# Shaping a nanobody against a rhodanese-like protein

The target was a rhodanese-like domain-containing protein from Eubacteriales. The site lay on a helix and the loop leading into it, together with the chain's N-terminus and neighboring surface.

Target sequence: MFDLISISEAIKRSYDSEGLLVDVRSEEVFKKGHLPMAVNLPFEEIMNEKFDIEAIEKDFNIEKEQPVFLYCDTGSTSMLAAKKLDSVGIHAYSVVGGIMFYKGYLEKEKNDLWTMVRTS

Starting nanobody (VHH) sequence: EVQLVESGGGLVQPGGSLRLSCVGSGRFFDYFDAGWYRQAPGQEPEFLARIFDDDDIFYADSVKGRFTISRDLAKSTVYLQMDYLKPEDTAVYYCNAANIETGEAAWGQGTQVTVSS

In silico complex, binder last:
């Protein structure tokens, strides 16, 4: 069964290189603001019938024993994703409450000129 | 847009019991996981329990043996039975759900539970 982790602990462990923060929200939502150091792996890709864990491990440079800390907005979607990843041998944690109550810094993707006009 | 309606919160004495309900429209919980969270003032949210679409259940250690999650798919309702309530259980309790295919999530508005002598 997958594990739970607080947002504070997930951030701390990611900063200390003890696991990888994974944002399971859509790419669009991710680009508008995500936890520092997080990579994006949308929920639909994780649940896809053709999900290829080996390709994902290579793409995100995940070591076999490295835990992943999955988060979404609320913690609900990430629990389902964590359950799926645990079933295929990944040490998965779900971040309790997602970023719903997170008041800290969110990193935004640097957009091209056309998309930067709509910031604020 | 998904909406969840919570009920069952209130004031209860220590050692008492309370049953929270969370109602979705139609056959909502055929397609959504459901869970319960709580938040006391000035604290991070605390996960309590979740029931998955395959009826697998996950409890936080803090409430195992005292709280029971269940659902009635025909009534599109998820329950949290809370027994042996303590003052430290005082919080706003939230129902939460996520679509098992798309990840779309919904929250209830929260219901206050106060455990006080």
């Amino acid at each position: 069964m997958f594990d739970l982790i607080s947002i504070s602990e997930a951030i701390k462990r990611s900063y200390d290189s003890e696991g990888l923060l994974v944002d399971v929200r859509s790419e669009e939502v991710f680009k508008k603001g995500h936890l520092p150091m997080a990579v994006n792996l949308p929920f639909e890709e994780i649940m896809n019938e053709k999900f290829d864990i080996e390709a994902i491990e290579k793409d995100f440079n995940i070591e076999k024993e490295q835990p992943v800390f999955l988060y979404c907005d609320t913690g609900s979607t990430s629990m389902l994703a964590a359950k799926k990843l645990d079933s295929v041998g990944i040490h998965a944690y779900s971040v309790v409450g997602g970023i719903m109550f997170y008041k800290g810094y969110l990193e935004k993707e640097k957009n091209d000129l056309w998309t930067m006009v709509r910031t604020s | 847009e998904v909406q969840l309606v919570e009920s069952g919160g209130g004031l209860v004495q220590p050692g008492g019991s309370l049953r929270l309900s969370c109602v979705g429209s139609g056959r909502f919980f055929d397609y959504f996981d459901a869970g319960w969270y709580r938040q006391a003032p000035g604290q991070e949210p605390e996960f309590l329990a979740r029931i998955f679409d395959d009826d697998d259940i996950f409890y936080a250690d803090s409430v195992k043996g005292r709280f029971t999650i269940s659902r009635d798919l025909a009534k599109s309702t998820v329950y949290l039975q809370m027994d042996y309530l303590k003052p430290e259980d005082t919080a706003v309790y939230y129902c939460n759900a996520a679509n098992i295919e798309t990840g779309e999530a919904a929250w209830g508005q929260g219901t206050q539970v106060t455990v006080s002598s």

Every structure and every effect on binding described here was computed rather than measured. Residues are numbered sequentially along each chain, not by an antibody scheme.

At the start, binder Arg50 and Asn96 hydrogen-bonded to target Ser76, while binder Asp54 and Asp56 formed salt bridges with target Lys83. Binder Phe47, Phe52 and Phe58 covered a hydrophobic patch including target Phe2, Leu4, Met79 and Leu80. Each step modified the current lead, the best design so far, and was compared with it.

## CDR3 and the aromatic residues of CDR2

Step 1 changed binder alanine 98 to glycine and glycine 103 to valine, both in CDR3. Ala98 had rested on target Ser76, and the Gly103 backbone had hydrogen-bonded to target Thr77. The pair was predicted to be deleterious and was dropped. No reliable binding geometry emerged to explain the result.

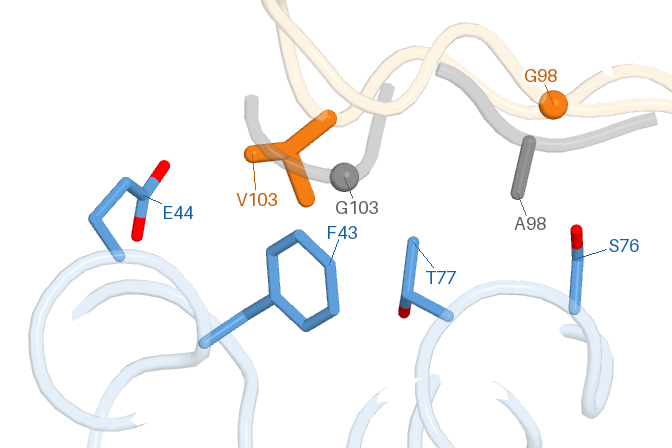
Binder glycine 103 to valine and alanine 98 to glycine near target Phe43, Glu44, Ser76 and Thr77, with old side chains gray, new ones orange and target residues blue. These views use one predicted model apiece and draw its polar contacts as dashes; only those that persist from model to model count as bonds in the text.

Step 2 swapped binder phenylalanine 58 to leucine, replacing a CDR2 ring that lay against target Phe2 and Leu4. The prediction was neutral, so the current lead stood. Leucine touched the same residues, suggesting that an aliphatic side chain could also serve this patch.

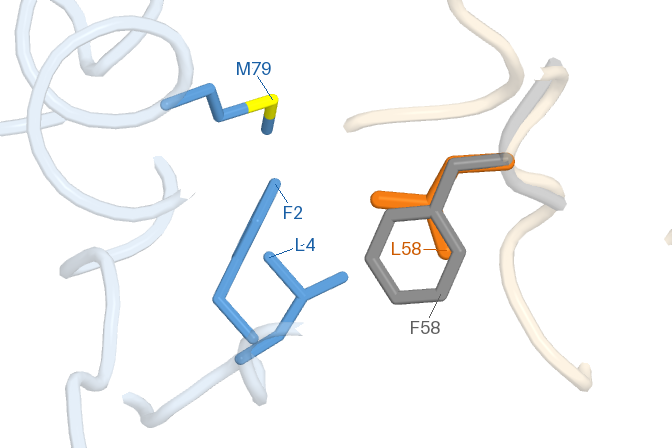
Binder phenylalanine 58 to leucine beside target Phe2, Leu4 and Met79.

Step 3 combined binder phenylalanine 52 to tryptophan with glycine 103 to asparagine. Phe52 had contacted target Phe2, Leu80 and Lys83, while Gly103 bonded to target Thr77. A predicted loss ruled the pair out. The complex could not be modelled with confidence; added bulk at either position may have been responsible.

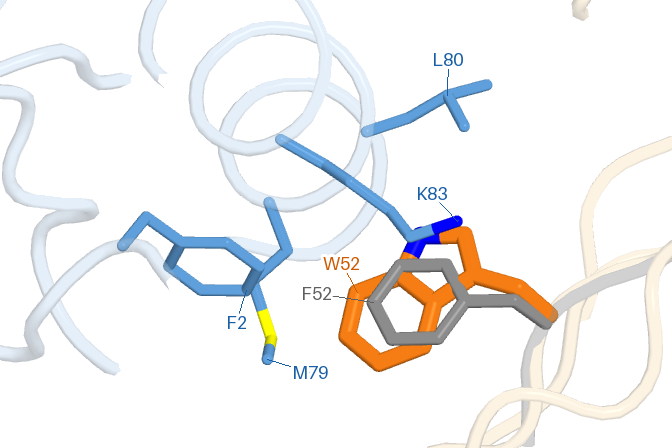
Binder phenylalanine 52 to tryptophan, laid onto the earlier pose, with target Phe2, Met79, Leu80 and Lys83.

Step 4 changed binder alanine 105 to glutamate, at a CDR3 position that had only grazed target Thr74 and Thr77. The swap was predicted to be beneficial and entered the current lead. Glutamate packed against both threonines and hydrogen-bonded to Thr74, so its reach and carboxylate probably suited this hydroxyl-bearing surface. Meanwhile, binder Tyr37 switched its hydrogen bond from target Gly75 to Ser76, and binder Gly103 lost its backbone bond.

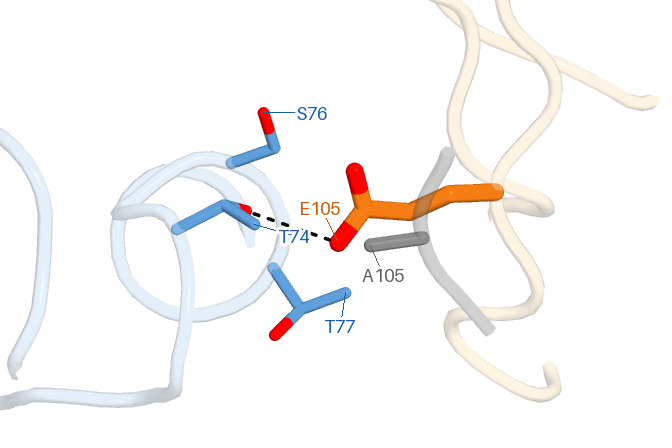
Binder alanine 105 to glutamate with target Thr74, Ser76 and Thr77.

## The target's central helix and its Phe43 edge

In step 5, binder threonine 102 to glutamine altered a CDR3 residue that scarcely reached target Phe43 and Glu44. The result was a large predicted loss, and threonine stayed. No dependable pose was found, and the faint original contacts did not explain such sensitivity.

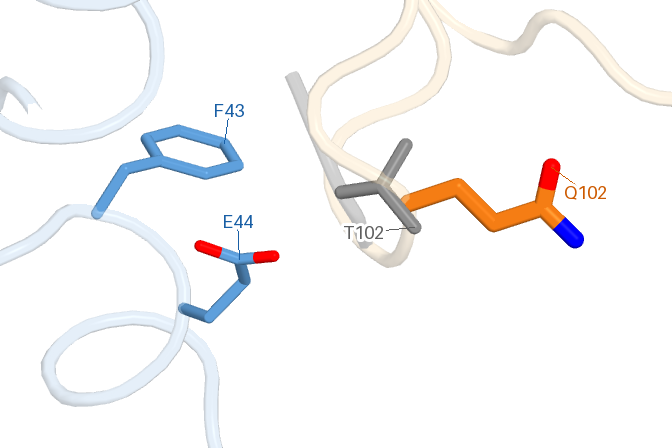
Binder threonine 102 to glutamine, laid onto the earlier pose, near target Phe43 and Glu44.

Step 6 paired binder aspartate 54 to glutamate in CDR2 with alanine 98 to methionine. Asp54 had formed a salt bridge with target Lys83, while Ala98 now just brushed target Thr77 and Leu80. Predicted to be strongly deleterious, the pair was discarded. Methionine packed against target Ser76, Thr77 and Leu80, but Glu54 made no lasting contact. Either the broken salt bridge or crowding by methionine could have been responsible.

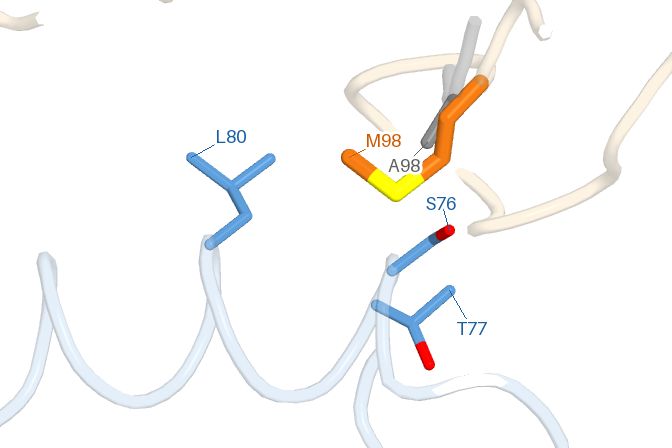
Binder alanine 98 to methionine against target Ser76, Thr77 and Leu80.

Step 7 changed binder glutamate 105 to serine, shortening the side chain that bonded to target Thr74 and lay against Thr74 and Thr77. This gave a predicted loss, so glutamate remained. Serine kept the hydrogen bond but not the packing, which suggested that the bond alone did not account for glutamate's advantage.

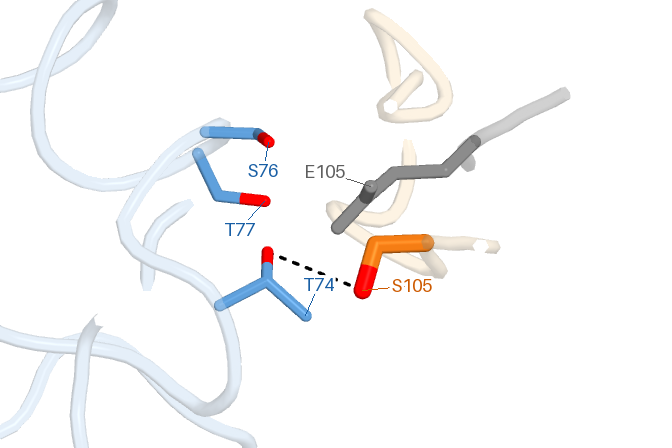
Binder glutamate 105 to serine with target Thr74, Ser76 and Thr77.

Step 8 swapped binder threonine 102 to serine, at its glancing contact with target Phe43 and Glu44. The effect was predicted to be neutral, and the swap was not kept. Serine's contact was equally faint, implying that threonine's methyl group contributed little.

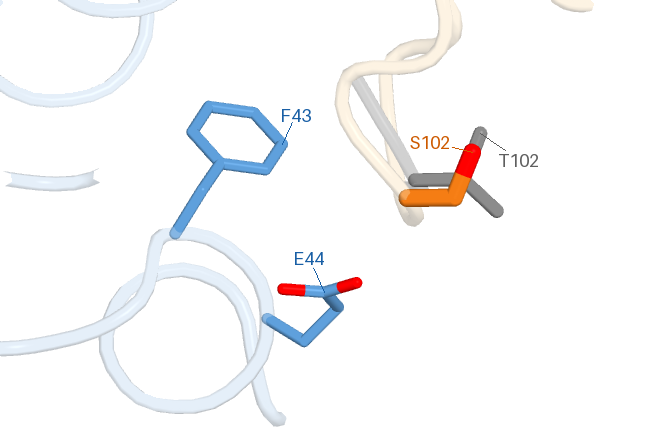
Binder threonine 102 to serine near target Phe43 and Glu44.

Step 9 joined binder phenylalanine 52 to methionine with glycine 103 to glutamine. The ring had lain against target Phe2, Met79, Leu80 and Lys83, and the glycine had skimmed target Phe43 and Thr77. A large predicted loss followed, and both swaps were dropped. Without a trustworthy pose, removal of the ring could not be separated from enlargement of the glycine.

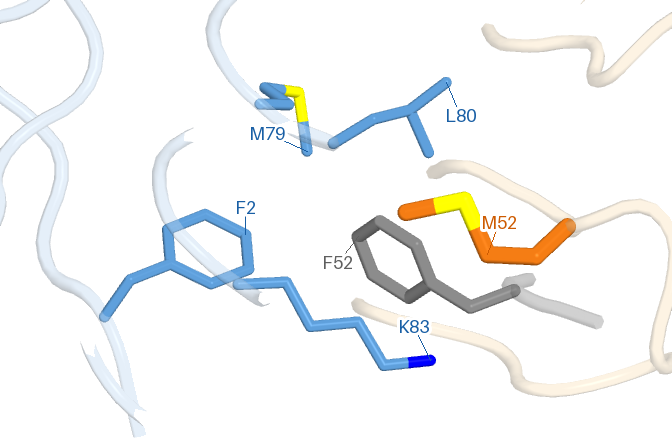
Binder phenylalanine 52 to methionine among target Phe2, Met79, Leu80 and Lys83.

Step 10 changed only binder glycine 103 to isoleucine, where the loop lightly touched target Phe43 and Thr77. It was predicted to be deleterious and was set aside. Isoleucine packed against target Phe43, while binder Asp33 lost its packing with target Leu80. A branched side chain may have disturbed a loop shape that glycine allowed.

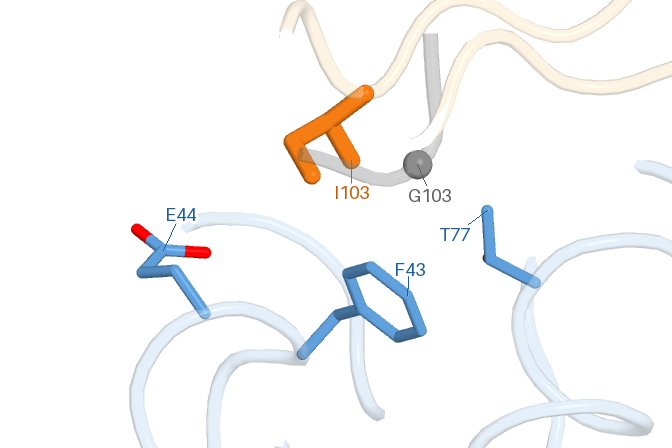
Binder glycine 103 to isoleucine near target Phe43, Glu44 and Thr77.

Step 11 changed binder alanine 34 to valine in CDR1 and alanine 98 to valine in CDR3. Ala34 had no stable target contact, and Ala98 barely reached target Thr77 and Leu80. The pair produced a large predicted gain and became the current lead. Val98 packed against target Ser76 and Thr77, binder Ile100 met target Leu80, and binder Glu105 and the Gly103 backbone hydrogen-bonded to target Thr77. Compact Val98 plausibly filled a gap and settled CDR3 onto the helix. Val34 made no steady contact but might have helped from within the nanobody, so neither swap could take sole credit.

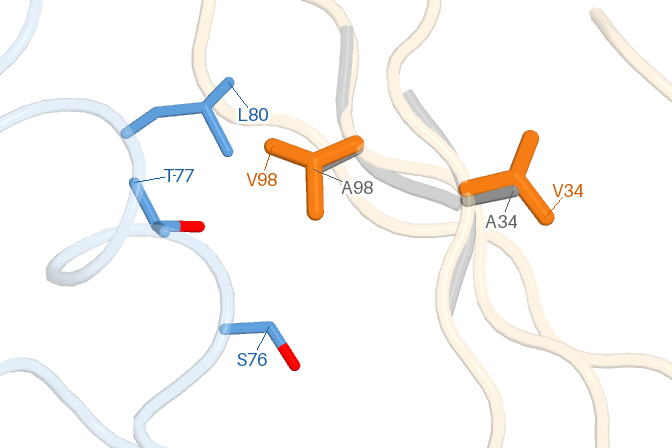
Binder alanine 98 to valine and alanine 34 to valine, with target Ser76, Thr77 and Leu80.

## The tip of CDR3

Step 12 reversed a charge, changing binder glutamate 101 to arginine at the fringe of target Phe43 and Glu44. Predicted binding was about unchanged, and glutamate stayed. Arginine also hardly touched them, probably sitting too far from target Glu44 to profit from its opposite charge.

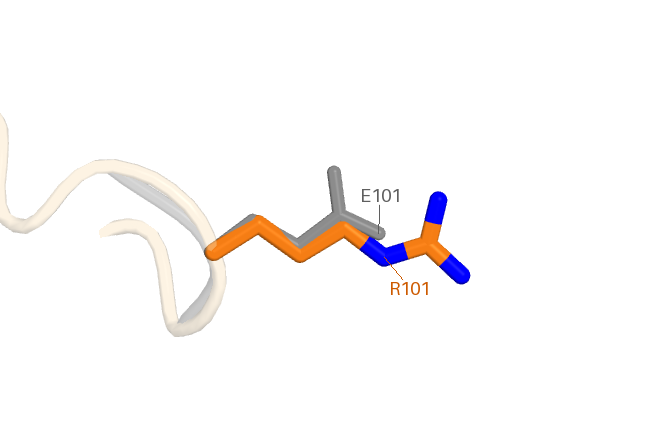
Binder glutamate 101 to arginine, with no target residue close enough to be drawn.

Step 13, binder threonine 102 to glycine, removed a side chain that grazed target Phe43 and Glu44. This was predicted to be neutral and was not adopted. The marginal contacts persisted, although binder Glu105 lost its bond to target Thr77. Position 102 appeared to tolerate small residues better than the longer glutamine.

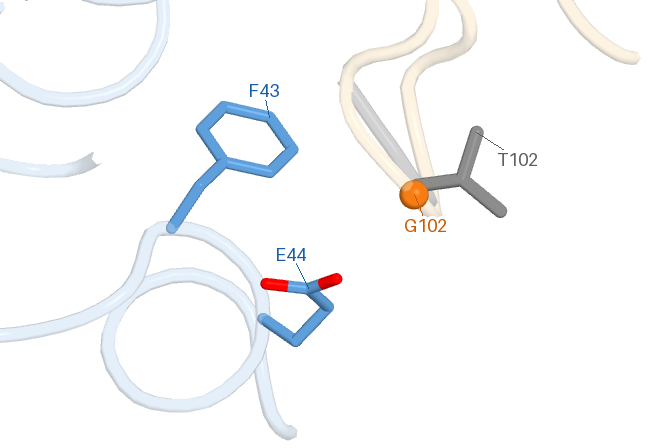
Binder threonine 102 to glycine near target Phe43 and Glu44.

Step 14 combined binder asparagine 99 to glutamine with glycine 103 to arginine. Asn99 had brushed target Phe43, and the Gly103 backbone had bonded to target Thr77. The pair was predicted to be strongly deleterious and was rejected. Gln99 made no steady contact, while Arg103 packed against target Phe43 and formed a salt bridge with target Glu44. However, binder positions 98, 103 and 105 lost their interactions with target Thr77, suggesting that the loop had been unseated from the helix.

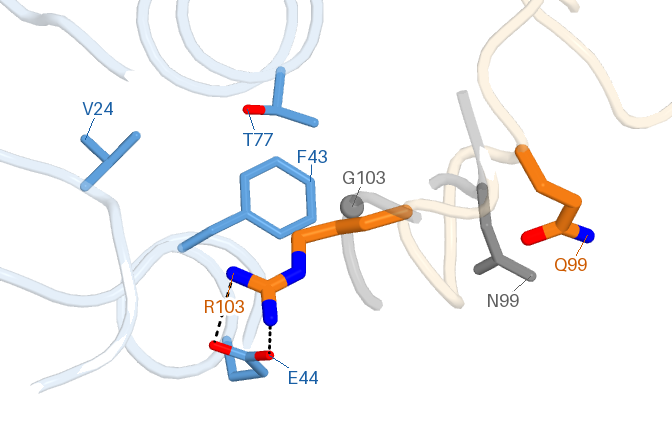
Binder glycine 103 to arginine and asparagine 99 to glutamine, with target Val24, Phe43, Glu44 and Thr77.

## Around the helix face from target Ser76 to Lys83

Step 15 changed binder arginine 50 to glutamine in CDR2. Arginine had hydrogen-bonded to target Ser76 and rested on target Met79. A large predicted loss kept arginine in place. Glutamine retained the Met79 contact without the bond, and binder Glu105 stopped packing against target Thr74. Arginine's length or charge may have mattered as much as its hydrogen bond, or more.

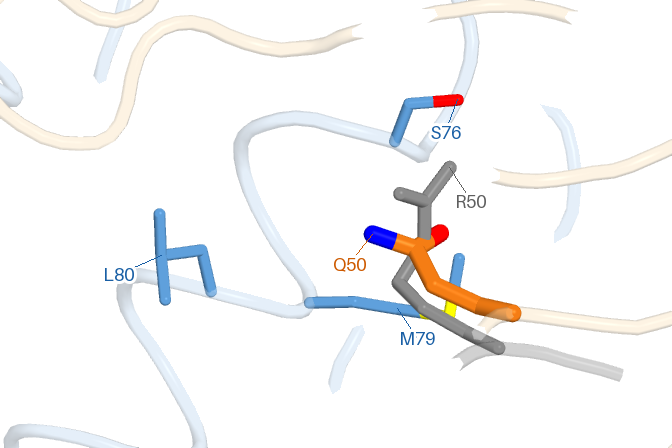
Binder arginine 50 to glutamine with target Ser76, Met79 and Leu80.

Step 16 swapped binder phenylalanine 52 to glutamate, replacing the ring that lay against target Phe2, Leu80 and Lys83. The swap was predicted to be strongly deleterious and was dropped. Glutamate formed a salt bridge with target Lys83, but the pose shifted, binder Asp54 lost its own bridge, and binder Arg50 lost its hydrogen bond. A carboxylate was probably a poor cover for this largely hydrophobic patch.

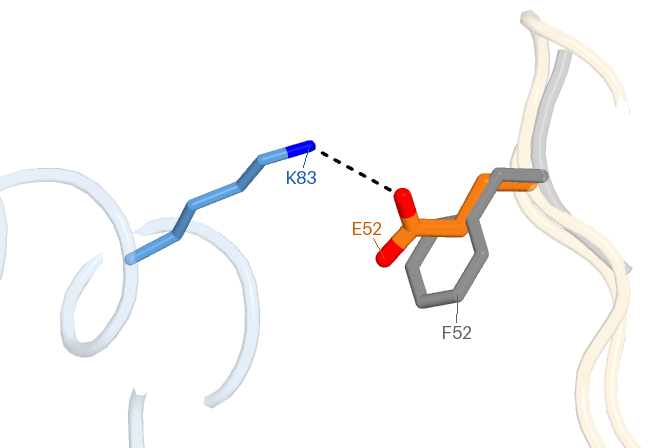
Binder phenylalanine 52 to glutamate beside target Lys83, with the old binder laid onto the new pose.

Step 17 paired binder arginine 50 to tyrosine with glutamate 105 to aspartate. Arg50 had engaged target Ser76 and Met79, and Glu105 had bonded to target Thr74 and Thr77. The predicted loss was large, and the current lead stood. Tyrosine packed against Ser76 and Met79 without a hydrogen bond, while aspartate kept only the bond to Thr74. Lost charge at position 50 or shorter reach at 105 could each have contributed.

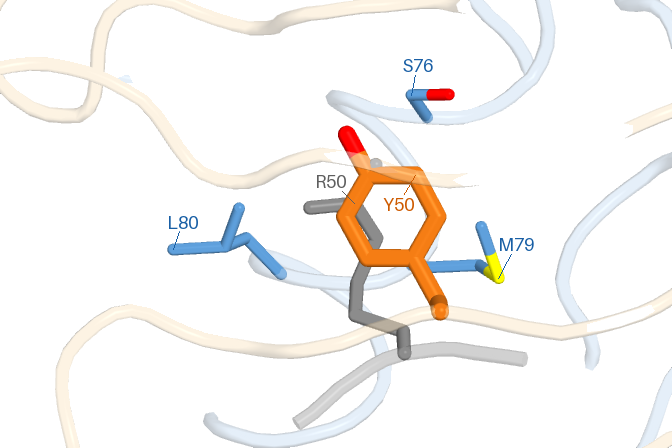
Binder arginine 50 to tyrosine with target Ser76, Met79 and Leu80.

Step 18 changed binder glycine 103 to tryptophan, at the backbone bond to target Thr77. This was predicted to be strongly deleterious, so glycine remained. Tryptophan reached target Phe43, Met47 and Leu80, but the backbone bond disappeared and binder Val98, Ile100 and Glu105 each lost packing. The bulky ring seemed to gain its contacts at the expense of the surrounding loop.

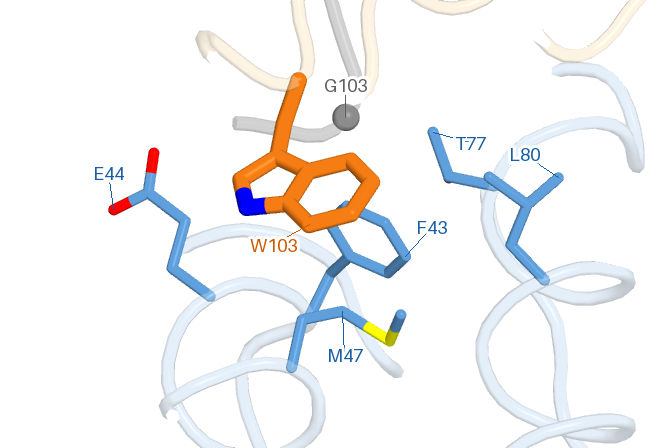
Binder glycine 103 to tryptophan among target Phe43, Glu44, Met47, Thr77 and Leu80.

Step 19 swapped binder aspartate 33 to serine, at a CDR1 position that by now only skimmed target Leu80. A predicted gain brought it into the current lead. Serine packed against Leu80, and a small, uncharged residue probably suited that hydrophobic neighbor better than a carboxylate. Binder Arg50 lost its hydrogen bond to target Ser76, suggesting that this bond was dispensable.

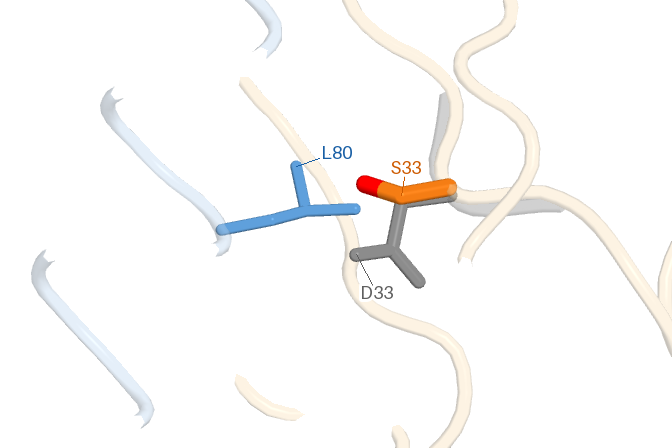
Binder aspartate 33 to serine beside target Leu80.

## The whole interface

The best design came from step 19 and showed a large predicted gain over the start, with a confidently modelled interface. It carried aspartate 33 to serine, alanine 34 to valine, alanine 98 to valine and alanine 105 to glutamate.

Final sequence: EVQLVESGGGLVQPGGSLRLSCVGSGRFFDYFSVGWYRQAPGQEPEFLARIFDDDDIFYADSVKGRFTISRDLAKSTVYLQMDYLKPEDTAVYYCNAVNIETGEEAWGQGTQVTVSS

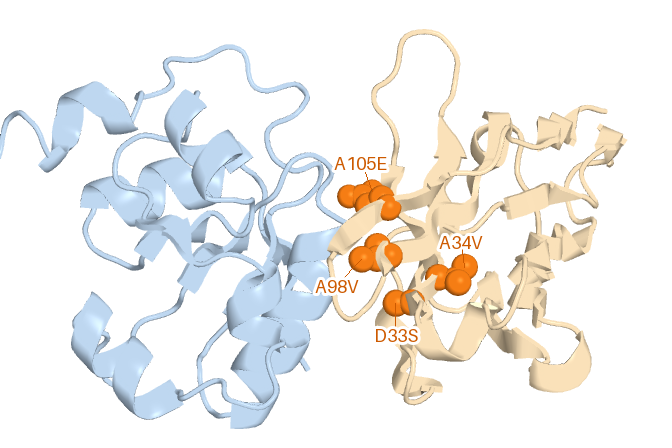
The final complex, with the target pale blue, the binder pale orange and side chains that differ from the start as orange spheres.

Over target Phe2, Leu4, Met79 and Leu80, the predictions favored hydrophobic cover: phenylalanine at binder position 52, phenylalanine or leucine at 58, and a small, uncharged serine alongside at 33. They also favored arginine at binder position 50, next to target Met79. Around target Thr74, Ser76 and Thr77, they favored a closely seated CDR3, with compact valine at 98 (tested together with valine at 34), glycine at 103 and the full reach of glutamate at 105. Binder Asp54 and Asp56 remained paired with target Lys83, and binder Tyr37 and Asn96 bonded to target Ser76, although none was tested alone.

The predictions argued against adding bulk at binder position 103, placing glutamine at 102, shortening Glu105, replacing Arg50 or putting an acid at 52. Reaching for target Phe43 and Glu44 brought no predicted gain; the favored designs instead fitted more closely against the central helix.